# Design review: an antibody Fv against a Roadblock/LAMTOR2 domain protein

Target, a Roadblock/LAMTOR2 domain-containing protein from Nitrososphaerota: MAAKKKIDLLEIVQKIINLDSKMRFAAIIDPKGNIREAIMKTGKTSLKSQREEEHFCKQVAQRRSMRKEFDKSLGKVRYVHVEREKVSQMVVYARRNIIYFTMEPEMPINTKIRLITKIKKFTTDL

Starting Fv, numbered sequentially along each chain: VH: QVQLVQSGAEVKKPGSSVKVSCKASGYTFTSGSISWVRQAPGQGLEYLGYIYPSSDFTNYNEKFKGRVTITADKSTSTAYMELSSLRSEDTAVYYCARGWDSYYSDDYRAVWGQGTMVTVSS VL: DVVMTQSPLSLPVTLGQPASISCRSSQSLQFSKDLTRLNWFQQRPGQSPRRLIYKVSNRDSGVPDRFSGSGSGTDFTLKISRVEAEDVGVYYCMQGAYTIPTFGQGTKLEIK

Structure prediction before any mutation:
């Protein structure tokens, strides 16, 4: 903890995962793609192996860097949403860290947008 | 000297409610979570839920859905656990605990309260 | 729920001998090699539990170095290199990788 105000990353992922019953997984990923903190919803199982999850998180960090190249022309990324047959994936870019979370694909789109807005509000300075 | 001091033992009838207090001292009350755990006589530990006093964020074990309420009073550095619709199988020692994932100095160490015996009998 | 299964449930040990307690989870607790929220607690007779080990292998402050933890994925172990009289009690593992933590059923360590 380098800042004067303590930031409890476990509290953050717990708050994310409990925003809706259809949430599955929440993680905070550092700029190098390492998982700093994560939580799984009770009753859910991972759809990826540990090795696959680590590889995916490295790619998430790389994609942020690639997307930043167009910020001058297009503005900053608001969020990233990938719909898969088995899972919906969301990424929100905080100040330094990346907020990654997943939900059941059946979640209505308006609910997904509302959750992204809430998550951005309390993760901005991460 | 991180310390959690709980309220005294209670005897309750089935169908009533109990509210157990947990007064914290020796650390910043709004740092981290406070968890509630119970232990029936001669049995193991069972998790009830937690609160983050900084935000009043709570989460509960589904087994106790609708019967447990956890609150915190920042002005008195005290957390509370209320269990309603009591049954005989709720007879247990109830513990509060904090600091399980602390990365700070020794004053944020993992600490359990002394426990509160709640006896539910008709 | 994530079921935590301890073995053995009763562990009689001669003073000065090693002890080993196994904890297995029904689901993986490990999201990366560096992030596994598996804790060990000790409850001495008539006392509240206390944390011994957090994140698989990190000893809490004031815990003797004869206590060590290891494991990954779903399989975890608490070891006591030389059992002392003060080690009598019940030992619990607990996972914090899922939104509601769950405990193992406990292992009662006794001196023969």
């Amino acid at each position: 903890m380098a800042a004067k105000k303590k930031i409890d990353l476990l509290e953050i992922v717990q708050k994310i995962i409990n925003l809706d019953s259809k949430m599955r997984f929440a993680a905070i990923i550092d700029p190098k793609g390492n998982i700093r903190e994560a939580i799984m919803k009770t009753g859910k199982t991972s759809l990826k192996s540990q090795r696959e999850e680590e590889h995916f998180c490295k790619q998430v960090a790389q994609r942020r860097s690639m997307r930043k190249e167009f910020d001058k022309s297009l503005g900053k990324v608001r969020y990233v949403h990938v719909e898969r047959e088995k899972v919906s994936q969301m990424v929100v870019y905080a100040r330094r860290n990346i907020i990654y979370f997943t939900m059941e694909p059946e979640m209505p789109i308006n609910t997904k947008i509302r959750l992204i807005t809430k998550i951005k509000k309390f993760t901005t300075d991460l | 000297q991180v310390q959690l001091v709980q309220s005294g033992a209670e005897v309750k009838k089935p169908g009533s409610s109990v509210k157990v207090s947990c007064k914290a001292s020796g650390y910043t009350f709004t740092s981290g979570s406070i968890s509630w755990v119970r232990q029936a006589p001669g049995q193991g530990l069972e998790y009830l839920g937690y609160i983050y006093p900084s935000s009043d964020f709570t989460n509960y074990n589904e087994k106790f859905k609708g019967r447990v309420t956890i609150t915190a009073d920042k002005s008195t550095s005290t957390a509370y656990m209320e269990l309603s619709s009591l049954r005989s199988e709720d007879t247990a020692v109830y513990y509060c605990a904090r600091g399980w994932d602390s990365y700070y100095s020794d004053d944020y160490r993992a600490v359990w309260g002394q426990g509160t015996m709640v006896t539910v009998s008709s | 729920d994530v079921v935590m299964t301890q073995s053995p449930l009763s562990l009689p040990v001669t003073l000065g001998q090693p002890a080993s307690i196994s904890c297995r989870s029904s689901q993986s607790l490990q999201f990366s090699k560096d992030l596994t929220r598996l804790n060990w607690f000790q409850q001495r007779p008539g006392q509240s539990p206390r944390r011994l080990i957090y994140k698989v292998s990190n000893r809490d402050s004031g815990v003797p170095d004869r206590f060590s933890g290891s494991g990954s994925g779903t399989d975890f172990t608490l070891k006591i290199s030389r059992v002392e009289a003060e080690d009598v009690g019940v030992y619990y593992c607990m996972q914090g990788a899922y939104t509601i933590p769950t405990f193992g059923q406990g292992t009662k360590l006794e001196i023969k």

All structures and binding effects described here were computed, and none was measured.

## The VH loops and neighbouring VL positions

Trial 1 put asparagine in place of VH Phe57 and glutamate in place of VH Tyr104, and was predicted to strengthen binding. The phenylalanine had rested against target Gln14, Lys15 and Asn18, whereas the asparagine hydrogen-bonded to Asn18. VH Glu104 kept the tyrosine's contact with target Lys6 and added a salt bridge. Both mutations plausibly suited these polar partners, though their effects were not separated. This design became the running best.

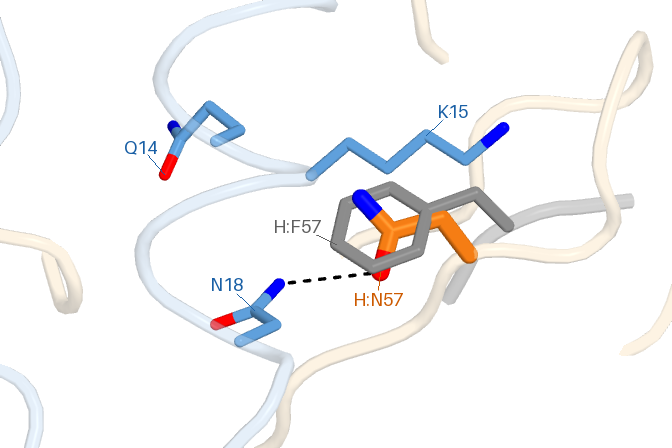
Asparagine (orange) in place of VH Phe57 (gray), with target Gln14, Lys15 and Asn18 in blue. Each close-up shows one of several predicted models, with close polar atoms joined by dashes; the text follows the consensus of the predictions, so the two can differ.

Trial 2, leucine in place of VH Gly99, came out ahead in the prediction. Neither residue made steady contact with the target, but VH Trp100 now lay against target Leu10 and Ile39, and VH Tyr103 gained a backbone hydrogen bond to target Glu37. Replacing a flexible glycine may have settled CDR-H3 into a better shape, even though VH Glu104 lost its salt bridge to target Lys6. The leucine was carried forward.

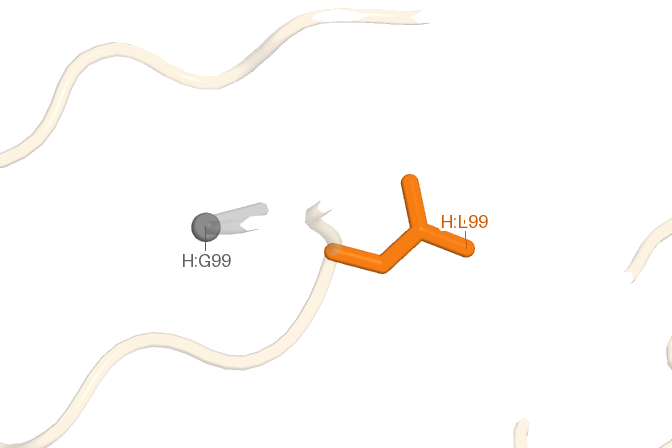
Leucine in place of VH Gly99, with the earlier binder overlaid on the new pose and no target residue near enough to draw.

Trial 3 combined lysine in place of VH Gly32, glutamine in place of VH Asn59, proline in place of VH Ser102 and asparagine in place of VL Ser32, leaving predicted binding about the same. The glutamine added a hydrogen bond to target Asn18, while the proline traded one with target Glu37 for contact with Leu10. These changes may have cancelled out. The lysine found no steady partner, and the asparagine stayed against target Glu54. None was kept.

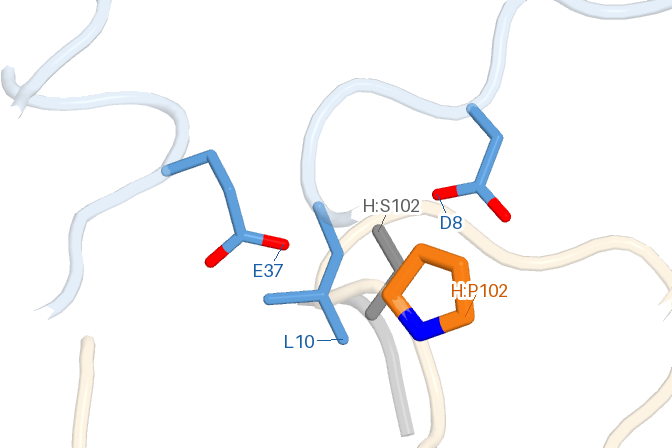
Proline in place of VH Ser102, with target Asp8, Leu10 and Glu37.

In trial 4, alanine in place of VL Pro101 made no appreciable difference to the prediction. Neither residue steadily touched the target, and the running best stood.

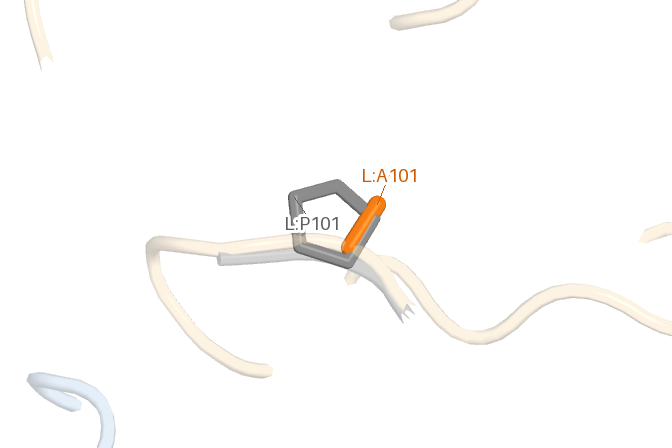
Alanine in place of VL Pro101, with no target residue near enough to draw.

Trial 5, glutamate in place of VH Asp101, also came out level in the prediction. Both acids only grazed target Leu10, and a new hydrogen bond from VL Gln27 to target Thr45 brought no evident benefit. The aspartate stayed.

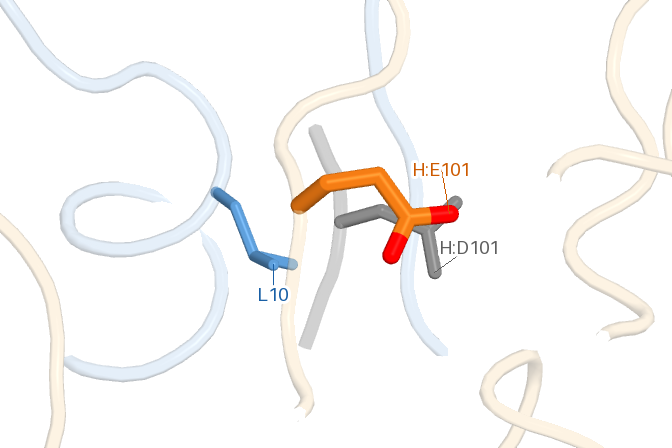
Glutamate in place of VH Asp101, beside target Leu10.

## The VL loops at the target's strand and CDR-H2 at its helix

Trial 6 introduced glutamate in place of VH Ser102, isoleucine in place of VL Ser32, glutamine in place of VL Lys33 and methionine in place of VL Thr99, and was predicted to bind far more weakly. The methionine preserved backbone hydrogen bonds to target Met40 and Thr42, but lacked the hydroxyl through which threonine had also bonded to Thr42. The glutamate lost serine's bond to target Glu37, and CDR-H2 lost bonds to target Glu11, Gln14 and Asn18. The isoleucine and glutamine kept their hold on target Glu54. Lost hydrogen bonds probably contributed to the decline, and the set was dropped.

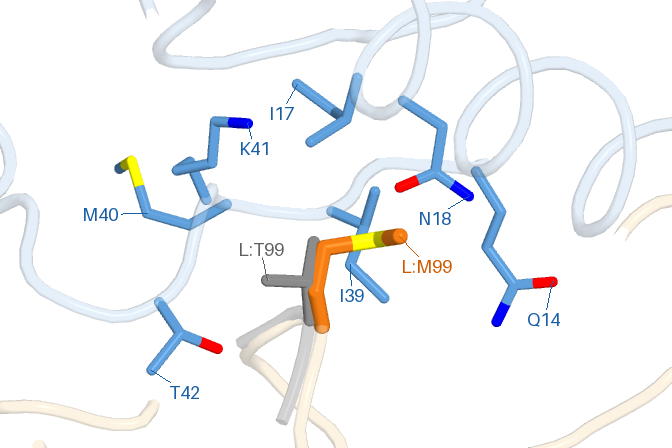
Methionine in place of VL Thr99, with target Gln14, Ile17, Ile39, Met40 and Thr42.

Trial 7 put leucine in place of VH Ser55, lysine in place of VH Asn57, glutamate in place of VL Gln27 and lysine in place of VL Thr99, for a large predicted loss. The original residues had hydrogen-bonded to target Glu11, Asn18, Lys44 and Thr42, respectively. The new complex could not be modelled reliably, so its contacts offered no explanation. The running best was unchanged.

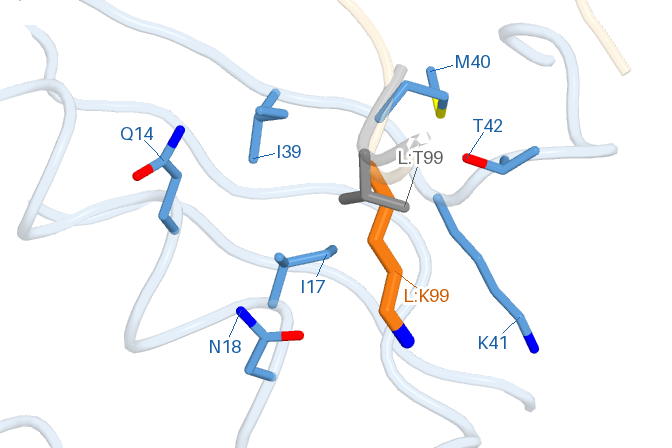
Lysine in place of VL Thr99, with target Ile17, Met40, Lys41 and Thr42.

Trial 8, with asparagine in place of VH Tyr52, lysine in place of VH Tyr103, methionine in place of VL Phe31 and leucine in place of VL Ala97, came out far behind in the prediction. The lysine lost the tyrosine's contacts with target Glu37. The methionine still reached target Phe25 and Ala38, but no longer Ile39 or Met40. The asparagine bonded to target Gln14, and the leucine kept the backbone bond to target Met40. Removing broad aromatic surfaces may have loosened the fit, and nothing was retained.

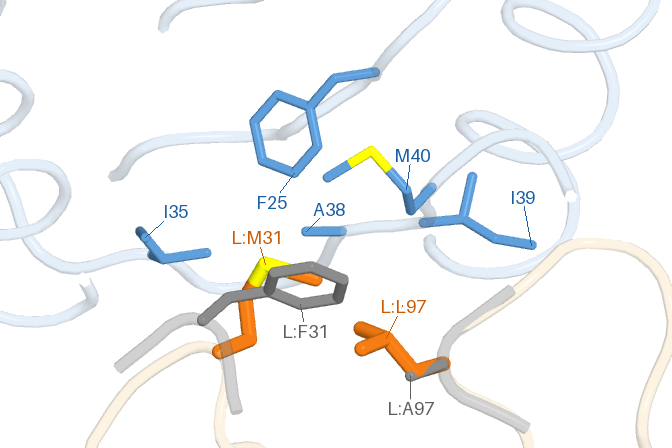
Methionine in place of VL Phe31 and leucine in place of VL Ala97, with target Phe25, Ala38, Ile39 and Met40.

Trial 9 combined phenylalanine in place of VH Tyr50, asparagine in place of VL Leu35, phenylalanine in place of VL Tyr98 and threonine in place of VL Ile100, and was predicted to stabilize the complex. The mutated residues' own contacts did not explain this. VH Phe50 gave up hydrogen bonds to target Gln14 and Asn18, VL Asn35 only brushed target Ile35, and the other two kept their contacts. The benefit may have been indirect: VH Tyr103 reached target Arg36, VH Asp107 formed a salt bridge with target Lys6, and VL Arg37 bonded to the backbone of target Ala38. All four mutations entered the running best.

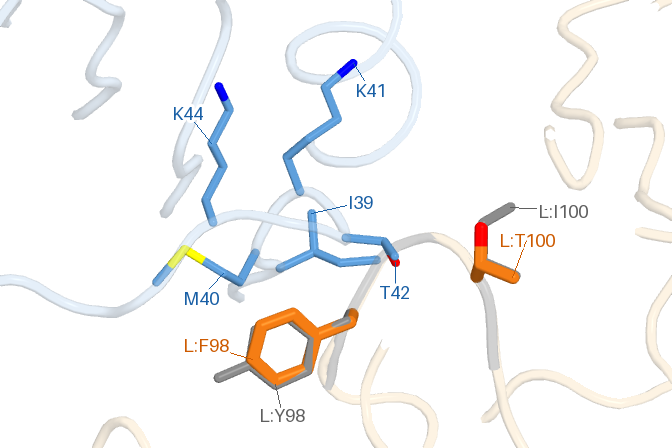
Phenylalanine in place of VL Tyr98 and threonine in place of VL Ile100, with target Met40, Lys41 and Thr42.

## The edges near target Lys6 and Glu54

Trial 10, tyrosine in place of VH Asp107, left predicted binding essentially unchanged. The salt bridge to target Lys6 disappeared and the tyrosine made no lasting contact, suggesting that this charge pair contributed little. The aspartate was retained.

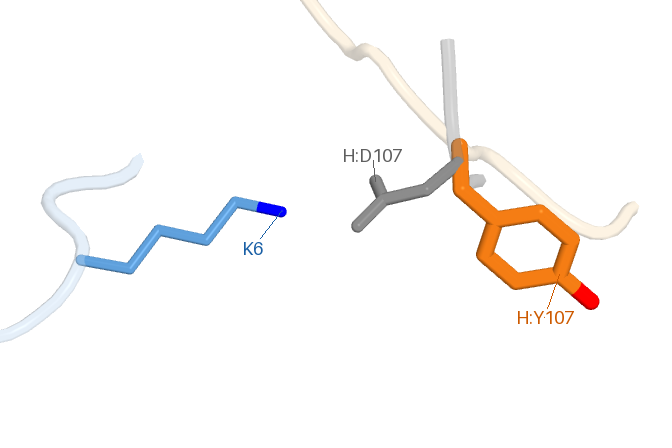
Tyrosine in place of VH Asp107, with target Lys6.

In trial 11, tyrosine in place of VL Ser32 was predicted to weaken binding. It kept serine's contacts with target Ile35 and Glu54 and added a hydrogen bond to Asn34. Elsewhere, however, VH Asn59 lost its bond to target Asn18, and the salt bridge to target Lys6 broke. The bulky ring may have shifted the whole Fv, so that a local gain cost more at a distance. Serine stayed.

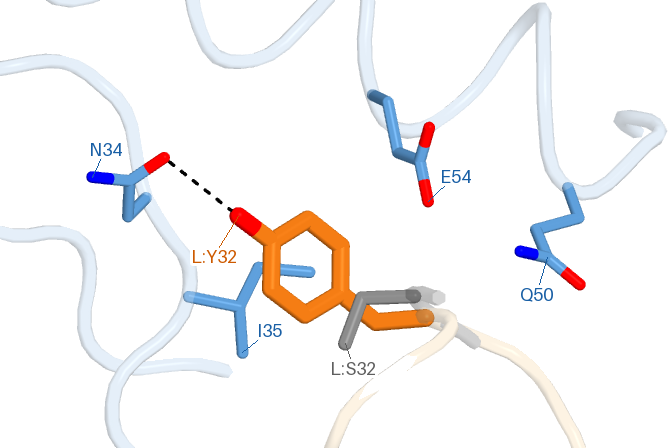
Tyrosine in place of VL Ser32, with target Asn34, Ile35, Gln50 and Glu54.

## CDR-H2 and CDR-L3

Trial 12 put arginine in place of VH Tyr52, glutamate in place of VH Ser54, serine in place of VH Asn57 and arginine in place of VL Thr99, and was predicted to destabilize the complex greatly. VH Arg52 gained a salt bridge with target Asp8, but the glutamate lost the bond to target Glu11 and the serine lost contact with target Lys15. VL Arg99 bonded to target Asn18, yet gave up threonine's side-chain bonds to target Thr42 and brought positive charge close to Lys41. That mismatch was a plausible contributor. The set was discarded.

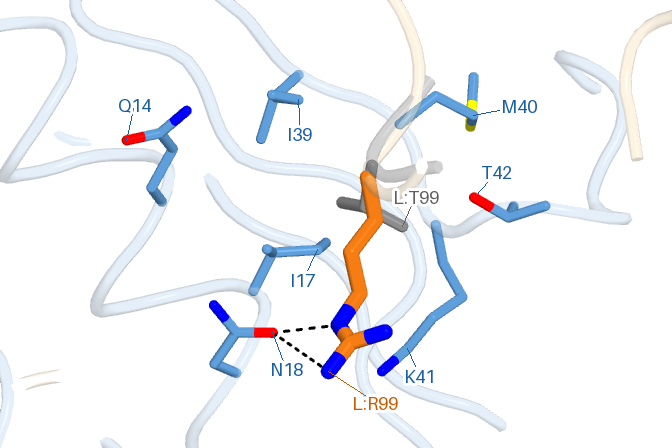
Arginine in place of VL Thr99, with target Asn18, Met40, Lys41 and Thr42.

Trial 13 restored tyrosine in place of both VH Phe50 and VL Phe98, and came out about even in the prediction. VH Tyr50 regained its bonds to target Gln14 and Asn18, while VL Tyr98 lay against target Met40 and Thr42 as before. The two hydroxyls thus seemed optional, pointing to VL Asn35, VL Thr100 or both as the source of trial 9's gain. The phenylalanines remained.

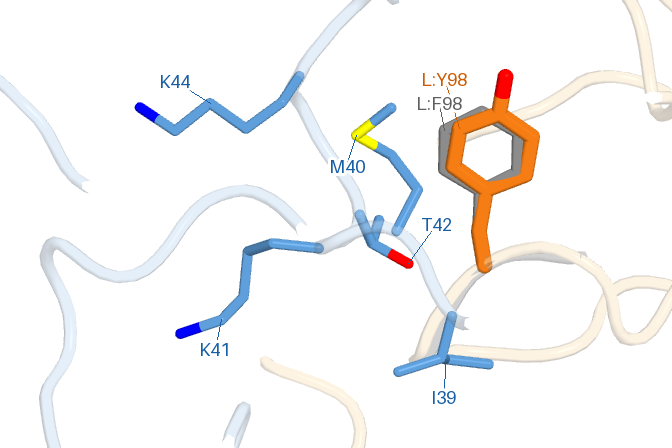
Tyrosine in place of VL Phe98, with target Met40 and Thr42.

## Along target Arg36 to Met40

Trial 14 combined tyrosine in place of VH Asn57, glutamate in place of VH Tyr103, threonine in place of VL Ala97 and tyrosine in place of VL Phe98, giving a predicted loss. VH Tyr57 added hydrogen bonds to target Gln14 and Asn18, and both VL positions kept their contacts. VH Glu103, however, lost the tyrosine's hold on target Arg36, Glu37 and Ala38, and VH Trp100 left target Ile39. A looser CDR-H3 was a likely cause. The running best stood.

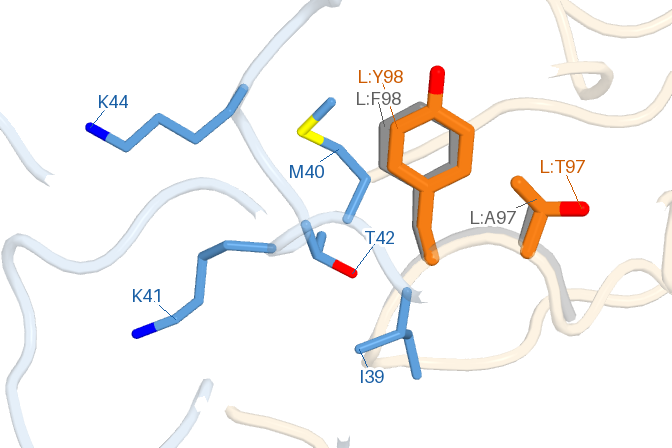
Tyrosine in place of VL Phe98 and threonine in place of VL Ala97, with target Ile39, Met40 and Thr42.

With glutamate in place of VH Ser102 and glycine in place of VL Arg37, trial 15 was predicted to bind much more weakly. The glycine removed the salt bridge to target Glu37 and the bond to the backbone of Ala38. Where serine had touched target Leu10, the glutamate put a negative charge beside Glu37, which also lost its contacts with VH Tyr103. That target acid had apparently exchanged attraction for repulsion. Neither mutation was kept.

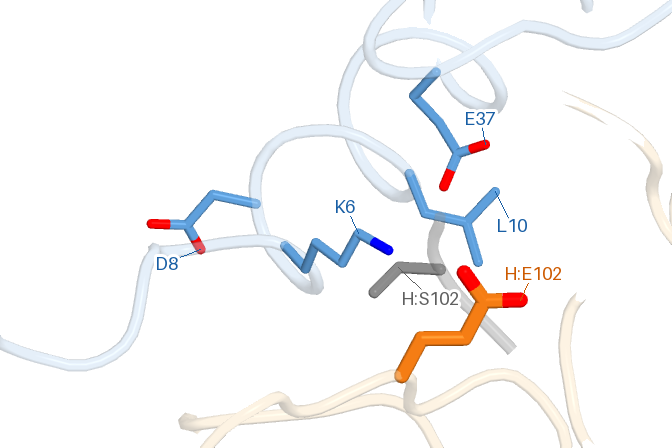
Glutamate in place of VH Ser102, with target Lys6, Asp8, Leu10 and Glu37.

## The whole interface

The overall best design came from trial 9 and was predicted to bind far more tightly than the start, with a confidently modelled interface. Its new residues were VH Phe50, Asn57, Leu99 and Glu104, and VL Asn35, Phe98 and Thr100.

Final Fv: VH: QVQLVQSGAEVKKPGSSVKVSCKASGYTFTSGSISWVRQAPGQGLEYLGFIYPSSDNTNYNEKFKGRVTITADKSTSTAYMELSSLRSEDTAVYYCARLWDSYESDDYRAVWGQGTMVTVSS VL: DVVMTQSPLSLPVTLGQPASISCRSSQSLQFSKDNTRLNWFQQRPGQSPRRLIYKVSNRDSGVPDRFSGSGSGTDFTLKISRVEAEDVGVYYCMQGAFTTPTFGQGTKLEIK

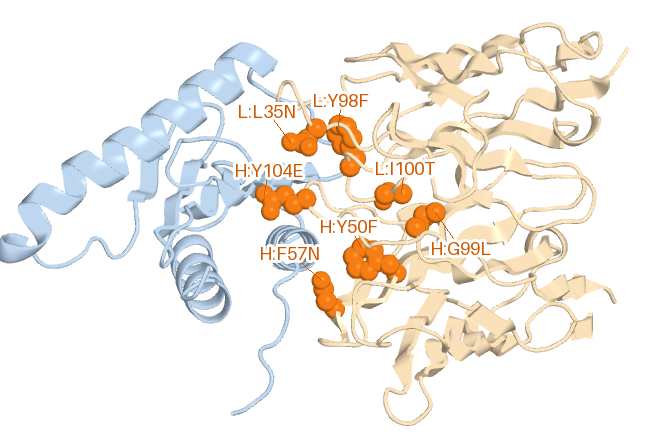
The final complex, with the target pale blue, the binder pale orange and side chains that differ from the start as orange spheres.

The predictions favored a binder that gripped the target from Arg36 to Thr42. VL Ala97 and Thr99 paired with the backbone of target Met40, and the small, hydroxyl-bearing threonine also bonded to target Thr42. Aromatic rings at VL 31, VL 98, VH 100 and VH 103 covered this stretch, while positive VL Arg37 matched target Glu37. On the target's helix, the favored design had rings at VH 50 and 52 and small polar side chains at VH 54, 55, 57 and 59. Leucine at VH 99 was the only mutation to give a predicted gain on its own, apparently by shaping CDR-H3.

The predictions disfavored tyrosine at VL 32. They also went against designs with long side chains at VL 99, charged ones at VH 103, glutamate at VH 102 or glycine at VL 37, although these were only tested alongside other mutations. Extra contacts at the edges, including a salt bridge to target Lys6, appeared to matter less than preserving the central grip.